# Designing a minibinder against a Flavobacterium DUF4412 protein

A methionine sits in a loop of the target, a DUF4412 domain-containing protein from Flavobacterium. Nearby lie a second loop bearing a phenylalanine and a polar stretch dotted with lysines. A 93-residue helical minibinder lays its fourth helix across these features.

Target sequence: MKKIILFLALALSTASFAQIKKVDKAELAASSGEVIGKIEPFAQGVEMECVKNGNTYTFTYKDYQYKTIDQRASFSFEDIDNAFEDFYKTAIDAFETKPKESIMIETKDQYIFISYSKTMGIGSVSFKSTSSKASGAPMSFTKEFNKKQIEKLFGKKK

Starting binder: MTAEELFLEFIEQEGRSGLVDEEAERRFERRLQDFGFRDERVIRFARDAFFSLMRDVRQELRRFGLSEEEIEDEVEDEGFDFLVELERLLRQQ

In silico complex, binder last:
Amino acid sequence: MKKIILFLALALSTASFAQIKKVDKAELAASSGEVIGKIEPFAQGVEMECVKNGNTYTFTYKDYQYKTIDQRASFSFEDIDNAFEDFYKTAIDAFETKPKESIMIETKDQYIFISYSKTMGIGSVSFKSTSSKASGAPMSFTKEFNKKQIEKLFGKKK
Amino acid sequence: MTAEELFLEFIEQEGRSGLVDEEAERRFERRLQDFGFRDERVIRFARDAFFSLMRDVRQELRRFGLSEEEIEDEVEDEGFDFLVELERLLRQQ
């Protein structure tokens, strides 16, 4: 009981307004491009952002495994054969199809996983990616996002 | 209307007033119980934290001069993100 109350207080206090935004290497590279969309709750800073640079889309996100360390991860791909729109459709259609298993997408350098689940009865989508295609490569993953947040991330909604 | 849509509307509507009535608090507590929270002290703390956060977010966004539409959009995002963290804590019990 005391441990649960303590963890809840710590978790909820980190939603305060004093969060300092940090820049990582992937975000620096993406900052020179066009911001397509982002998920940025006011009190929590940028959870995930999509940037287009030339024909390459880069998604940079807070690695949700870390609560107190602002560690970021990213994945990217070139928009070949409508890849951006296909990726969006895969993520957004998950709210209707409600897949029980993750959908794996292979890029040149990484594996990306799209997962559907429920957060307190609300349908949600999250992403995971590997740091490389090497066996045993570390994985990172996003927070759960609702449908509106996914639409914003892909620039389909303000 | 799905249960998801109703819950998101609840977050938006109950955060809008600036003051939370007792019915909104009881509905939120019942939802926490439905999703597996059992300790009444944890439930009351989560309730108070949720409605305090929604109020604080609205006040700060109004101070920044955002439109009502922009405020409601941010309140929905903050509310959902709060629920994600709350469920994560529930699963760690």
């Amino acid at each position: 009981m005391k441990k649960i109350i303590l963890f809840l207080a710590l978790a909820l206090s980190t939603a305060s307004f004093a969060q300092i935004k940090k820049v990582d290497k992937a975000e620096l590279a993406a900052s020179s491009g066009e911001v397509i969309g982002k998920i940025e709750p006011f009190a929590q800073g940028v959870e995930m952002e999509c940037v287009k640079n030339g024909n390459t889309y880069t998604f940079t996100y807070k690695d949700y495994q870390y609560k107190t360390i602002d560690q970021r991860a990213s994945f990217s791909f070139e928009d070949i054969d409508n890849a951006f729109e296909d990726f969006y459709k895969t993520a957004i259609d998950a709210f209707e199809t409600k897949p029980k298993e993750s959908i794996m997408i292979e890029t040149k350098d990484q594996y990306i996983f799209i997962s559907y689940s429920k957060t307190m009865g609300i349908g949600s989508v999250s992403f995971k990616s590997t740091s490389s295609k090497a066996s045993g490569a570390p994985m990172s993953f996003t927070k759960e996002f609702n449908k509106k947040q996914i639409e914003k991330l892909f620039g389909k909604k303000k | 209307m799905t249960a998801e849509e109703l819950f998101l509307e609840f977050i938006e509507q109950e955060g809008r007033s600036g003051l939370v009535d007792e019915e909104a608090e009881r509905r939120f507590e019942r939802r926490l119980q439905d999703f597996g929270f059992r300790d009444e002290r944890v439930i009351r703390f989560a309730r108070d934290a949720f409605f305090s956060l929604m109020r604080d977010v609205r006040q700060e966004l109004r101070r920044f001069g955002l439109s009502e539409e922009e405020i409601e959009d941010e309140v929905e995002d903050e509310g959902f993100d709060f629920l994600v963290e709350l469920e994560r804590l529930l699963r760690q019990q």

All structures and changes in binding here come from calculation, not experiment. Each design makes replacements in the parent, the best binder so far, and is compared with it.

## The face of helix 4

Binder D81 touches target P41 and forms a salt bridge with K143, so what does D81E do? The design underperforms in silico and has no reliable placement on the target. The charge is unchanged, which suggests that the extra length fits poorly.

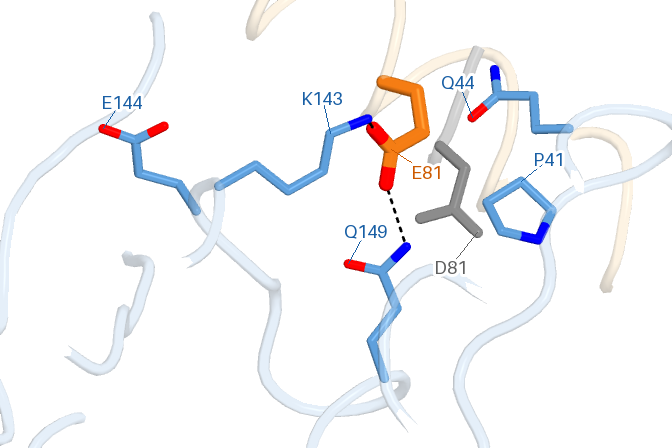
D81E near target P41, K143 and E144, with the old side chain gray, the new one orange and target residues blue. Only one of the repeated predictions is pictured each time, with dashes for its possible hydrogen bonds; the text goes by what most predictions agree on, which may be fewer bonds.

Binder V84 nestles among target Y64, T119, K143 and E144; how does V84I fare? It ranks lower, and its docking is uncertain. An added methyl group may crowd this spot.

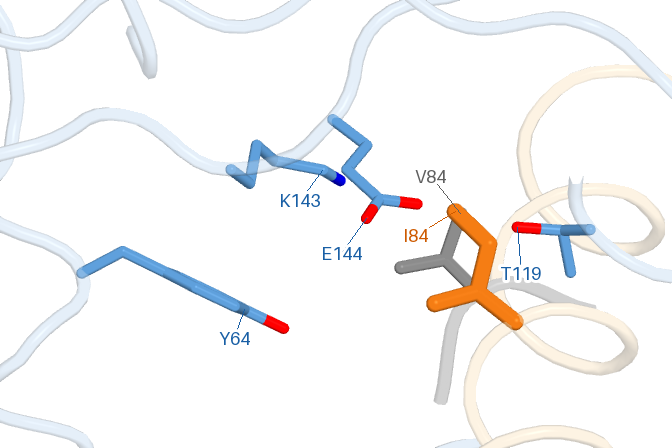
V84I with target Y64, T119, K143 and E144.

What about F80I+L89I, where binder F80 meets target T119, I122 and E144 through N146, and binder L89 meets target F7 and L8? The pair underperforms in silico, without a dependable pose. Losing the broad aromatic ring is a plausible cause, but either replacement could be responsible.

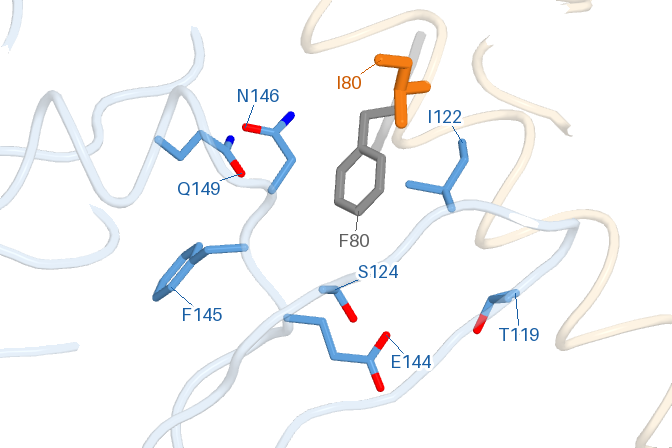
F80I with target T119, I122, F145 and N146.

Binder L86 rests against target L8, so what follows from L86F? The design ranks lower, and the model cannot settle its position. A rigid ring may fit less easily than leucine.

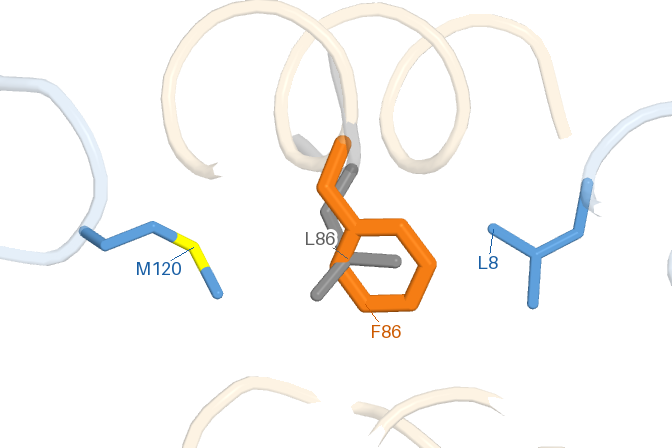
L86F, overlaid on the parent's pose, with target L8 and M120.

How does L83D do, given that binder L83 only grazes target T119, M120 and I122? It underperforms in silico and yields no trustworthy complex. A carboxylate probably suits these largely nonpolar surroundings poorly, and aspartate can also weaken a helix.

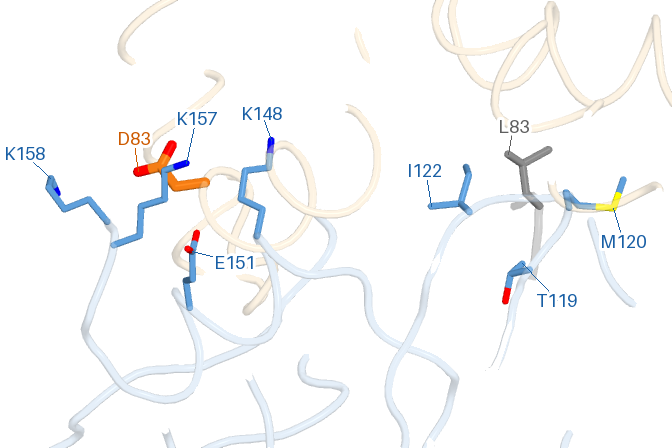
L83D, overlaid on the parent's pose, with target T119, M120 and I122.

## Along the target's loops

Binder E78 touches target A43 and hydrogen-bonds to the backbone of F42 and A43; what happens with E78D? Its rank is lower and its binding mode unresolved. The shorter side chain may fall short of that backbone.

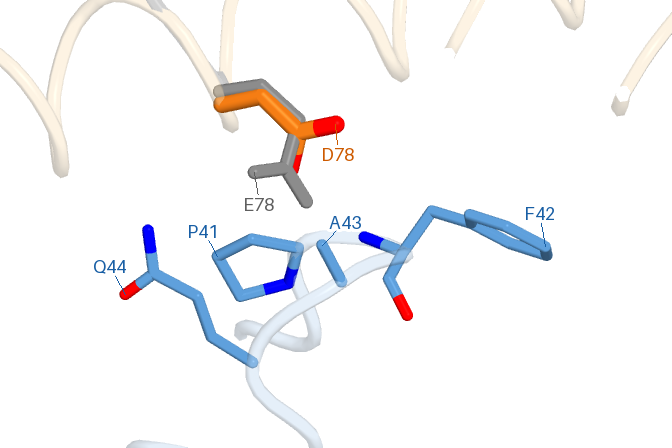
E78D, overlaid on the parent's pose, with target P41 through Q44.

Binder E87 lies against target T119 and M120 and hydrogen-bonds to the M120 backbone, so how does E87I compare? The design underperforms in silico, with no convincing pose. Isoleucine's side chain cannot form that bond, which may account for the drop.

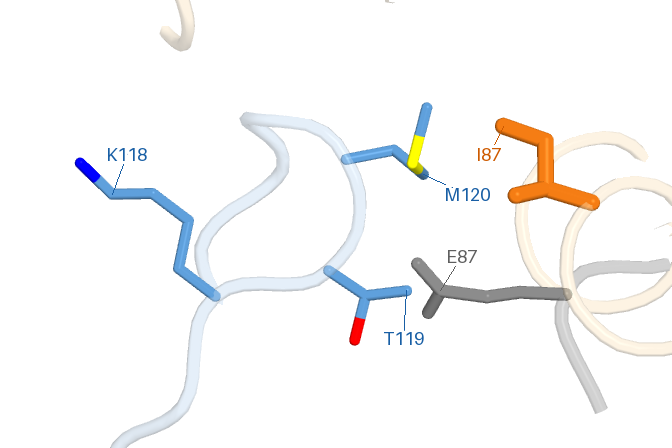
E87I with target K118, T119 and M120.

What comes of E78H+D81N, which alters both the acid at the target's F42 backbone and the acid paired with target K143? This design outperforms the parent in silico by a wide margin and takes its place. H78 keeps a hydrogen bond to the F42 backbone and lies against target P41 and Q44. N81 hydrogen-bonds to target Q44, E47, K143 and Q149. Elsewhere, binder A3, E74 and D77 gain contacts with target G121, F42 and P41, respectively.

An amide both donates and accepts hydrogen bonds, so it may serve neighbors of opposite charge better than aspartate does. Neither replacement appears alone, however, so the credit belongs to the pair.

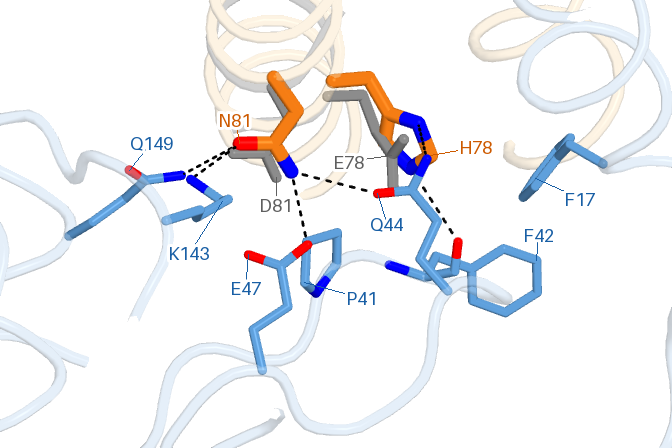
E78H+D81N with target P41, F42, Q44, E47, K143 and Q149.

In the new parent, binder E76 forms a salt bridge with target K148, and binder V84 touches target T119; where does E76W+V84T land? It ranks far lower, and no firm pose emerges. Tryptophan gives up a charge pair while threonine makes a nonpolar contact more polar, and either could be costly.

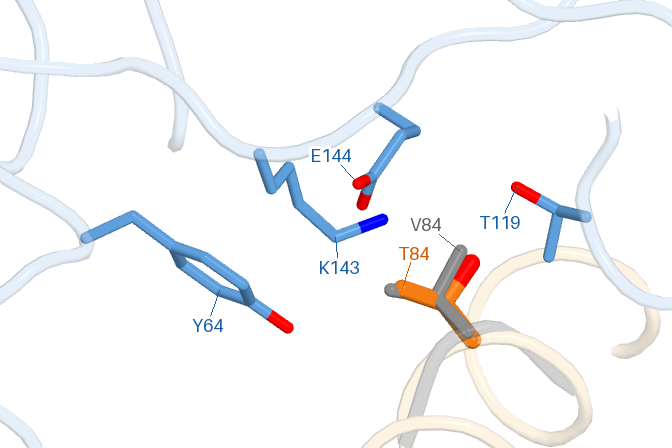
V84T with target Y64, T119, K143 and E144.

## The edges and middle of the interface

Binder L90 has no consistent contact with the target, so what does L90R change? The design ranks higher and becomes the parent. R90 merely brushes target M120, while binder L86 now leans against that methionine. The benefit may be indirect, perhaps a small adjustment near the end of helix 4, but the contacts leave the cause open.

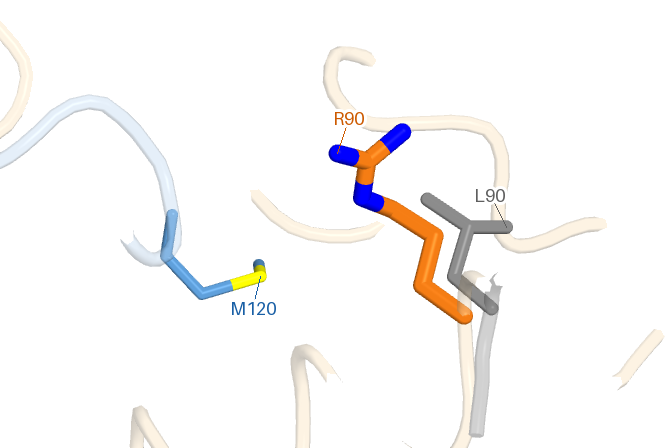
L90R with target M120.

What does H78R+N81Q do, when binder H78 meets target P41, F42 and Q44, and binder N81 bonds to target Q44, E47, K143 and Q149? It underperforms heavily in silico, and the binder shifts. R78 retains only the bond to the F42 backbone. Q81 touches target K143 and bonds to the E144 backbone, giving up asparagine's network.

Binder D77 switches from target K152 to K143, and binder F80 loses target F145 and N146. New contacts from binder L32 to target M120 and binder L66 to target F42 apparently do not compensate. The longer side chains may displace the helix, consistent with D81E, though their separate effects are unknown.

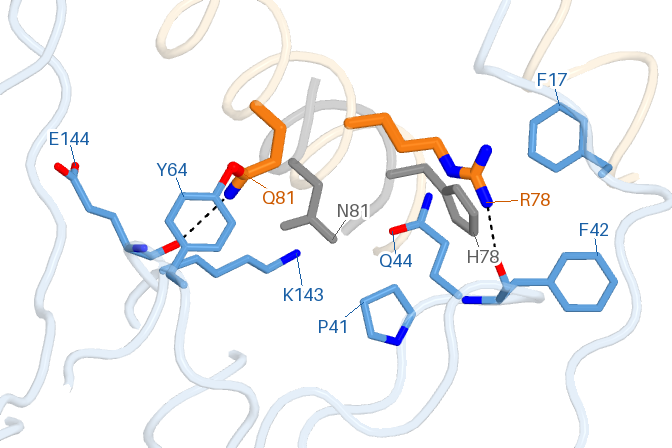
H78R+N81Q with target P41, F42, Q44, K143 and E144.

Binder D73 forms salt bridges with target K148 and K152; how does D73F fare? The design ranks below the parent. F73 finds no lasting partner, and binder V57 and E60 lose contact with target F17. These lysines seem to favor an acid over a ring.

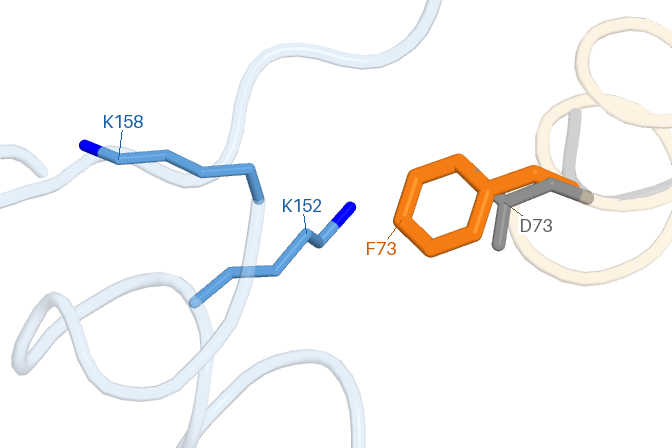
D73F with target K152 and K158, the parent overlaid on the new pose.

Binder R31, on helix 2, makes no sustained target contact, so what is the effect of R31F? It outperforms the parent in silico and is carried forward. F31 settles against target M120, joining binder F35 and F37. Methionine's flexible, sulfur-containing side chain pairs well with aromatic rings, which probably explains the gain.

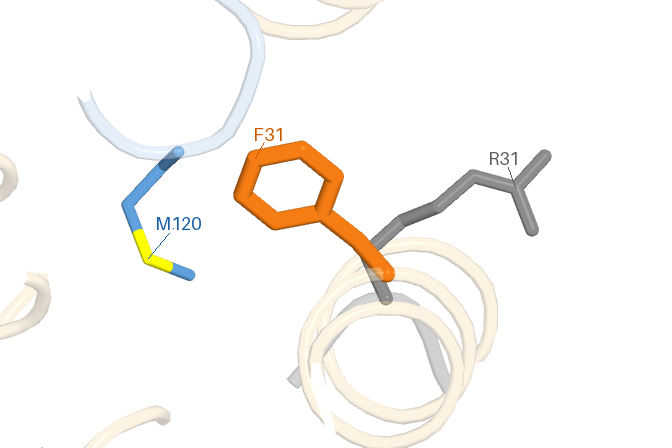
R31F with target M120.

## Around the target's P41

Binder D77 touches target P41 and pairs with K152, while binder H78 meets target F17, P41, F42 and Q44; what results from D77Y+H78Y? The combination ranks lower. Y77 touches target P41 and Q44 and hydrogen-bonds to K143, but the salt bridge is gone. Y78 bonds to target Q44 and the F42 backbone without histidine's close packing.

Binder E4, L32 and F80 gain contacts, yet E60 loses target F42 and F80 loses target F145 and N146. The bulky rings may disturb more than they add, although neither can be blamed alone.

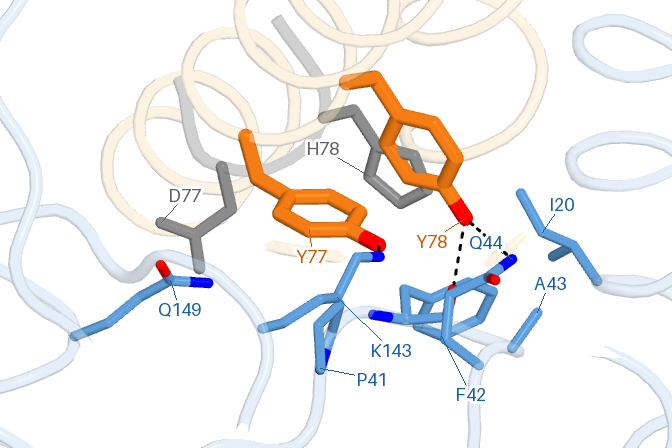
D77Y+H78Y with target P41, F42, Q44 and K143.

How does E60L+D77L compare, given that binder E60 lies against target F42 and binder D77 meets target P41 and K152? It underperforms in silico, with a shifted pose. L60 has no stable contact, and L77 touches target P41 and Q149 but cannot form the salt bridge. Binder H78 loses target P41, F42 and Q44, despite gains by binder E4 and L66. Both designs that remove the acid at 77 rank lower, hinting that it helps position the helix, though each carries another replacement.

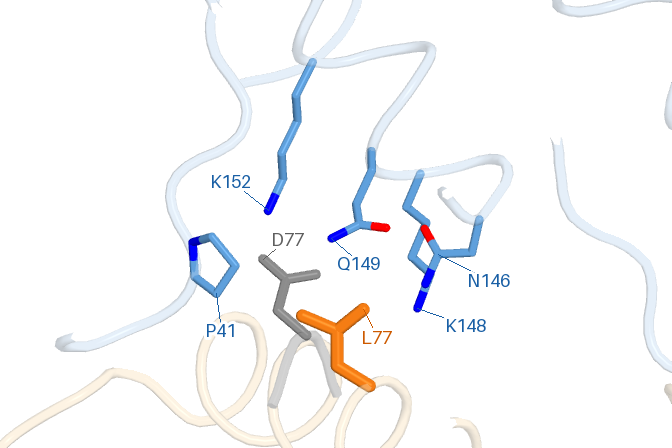
D77L with target P41, Q149 and K152.

## What this target wants from a binder

The best design carries R31F+E78H+D81N+L90R. It ranks far higher than the starting binder, and its interface is predicted with confidence.

Final binder: MTAEELFLEFIEQEGRSGLVDEEAERRFERFLQDFGFRDERVIRFARDAFFSLMRDVRQELRRFGLSEEEIEDEVEDHGFNFLVELERLRRQQ

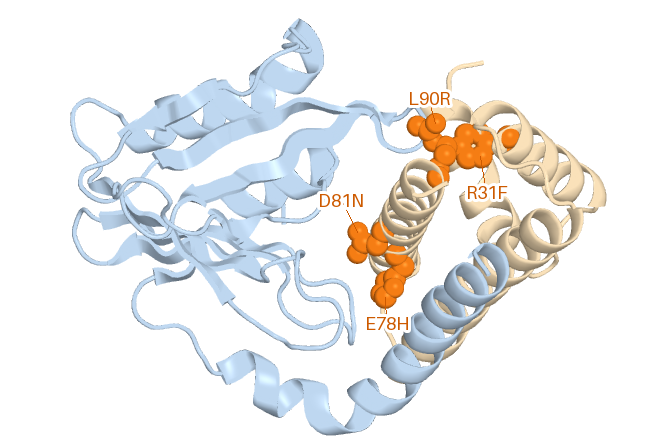
The final complex, with the target pale blue, the binder pale orange and the replaced side chains as orange spheres.

The predictions favor a nonpolar cover for target M120, supplied by binder F31, F35, F37, L83 and L86, with E87 bonding to its backbone. Arginine is preferred to leucine at nearby binder position 90, for unclear reasons. Binder F80 spans target T119, I122, F145 and N146, and a small valine at 84 fits against target Y64 and T119.

In the polar middle, the favored binder pair is H78, beside target P41 through Q44, and N81, bonding to target E47, K143 and Q149. Acids at binder 73, 76 and 77 complement target K148 and K152, with the clearest evidence at 73. Binder E60, L61 and F64 gather around target F42.

The predictions discourage longer side chains at binder 81, extra bulk at 84 or 86, aspartate at 78 or 83, and swapping bonded acids for hydrophobic residues.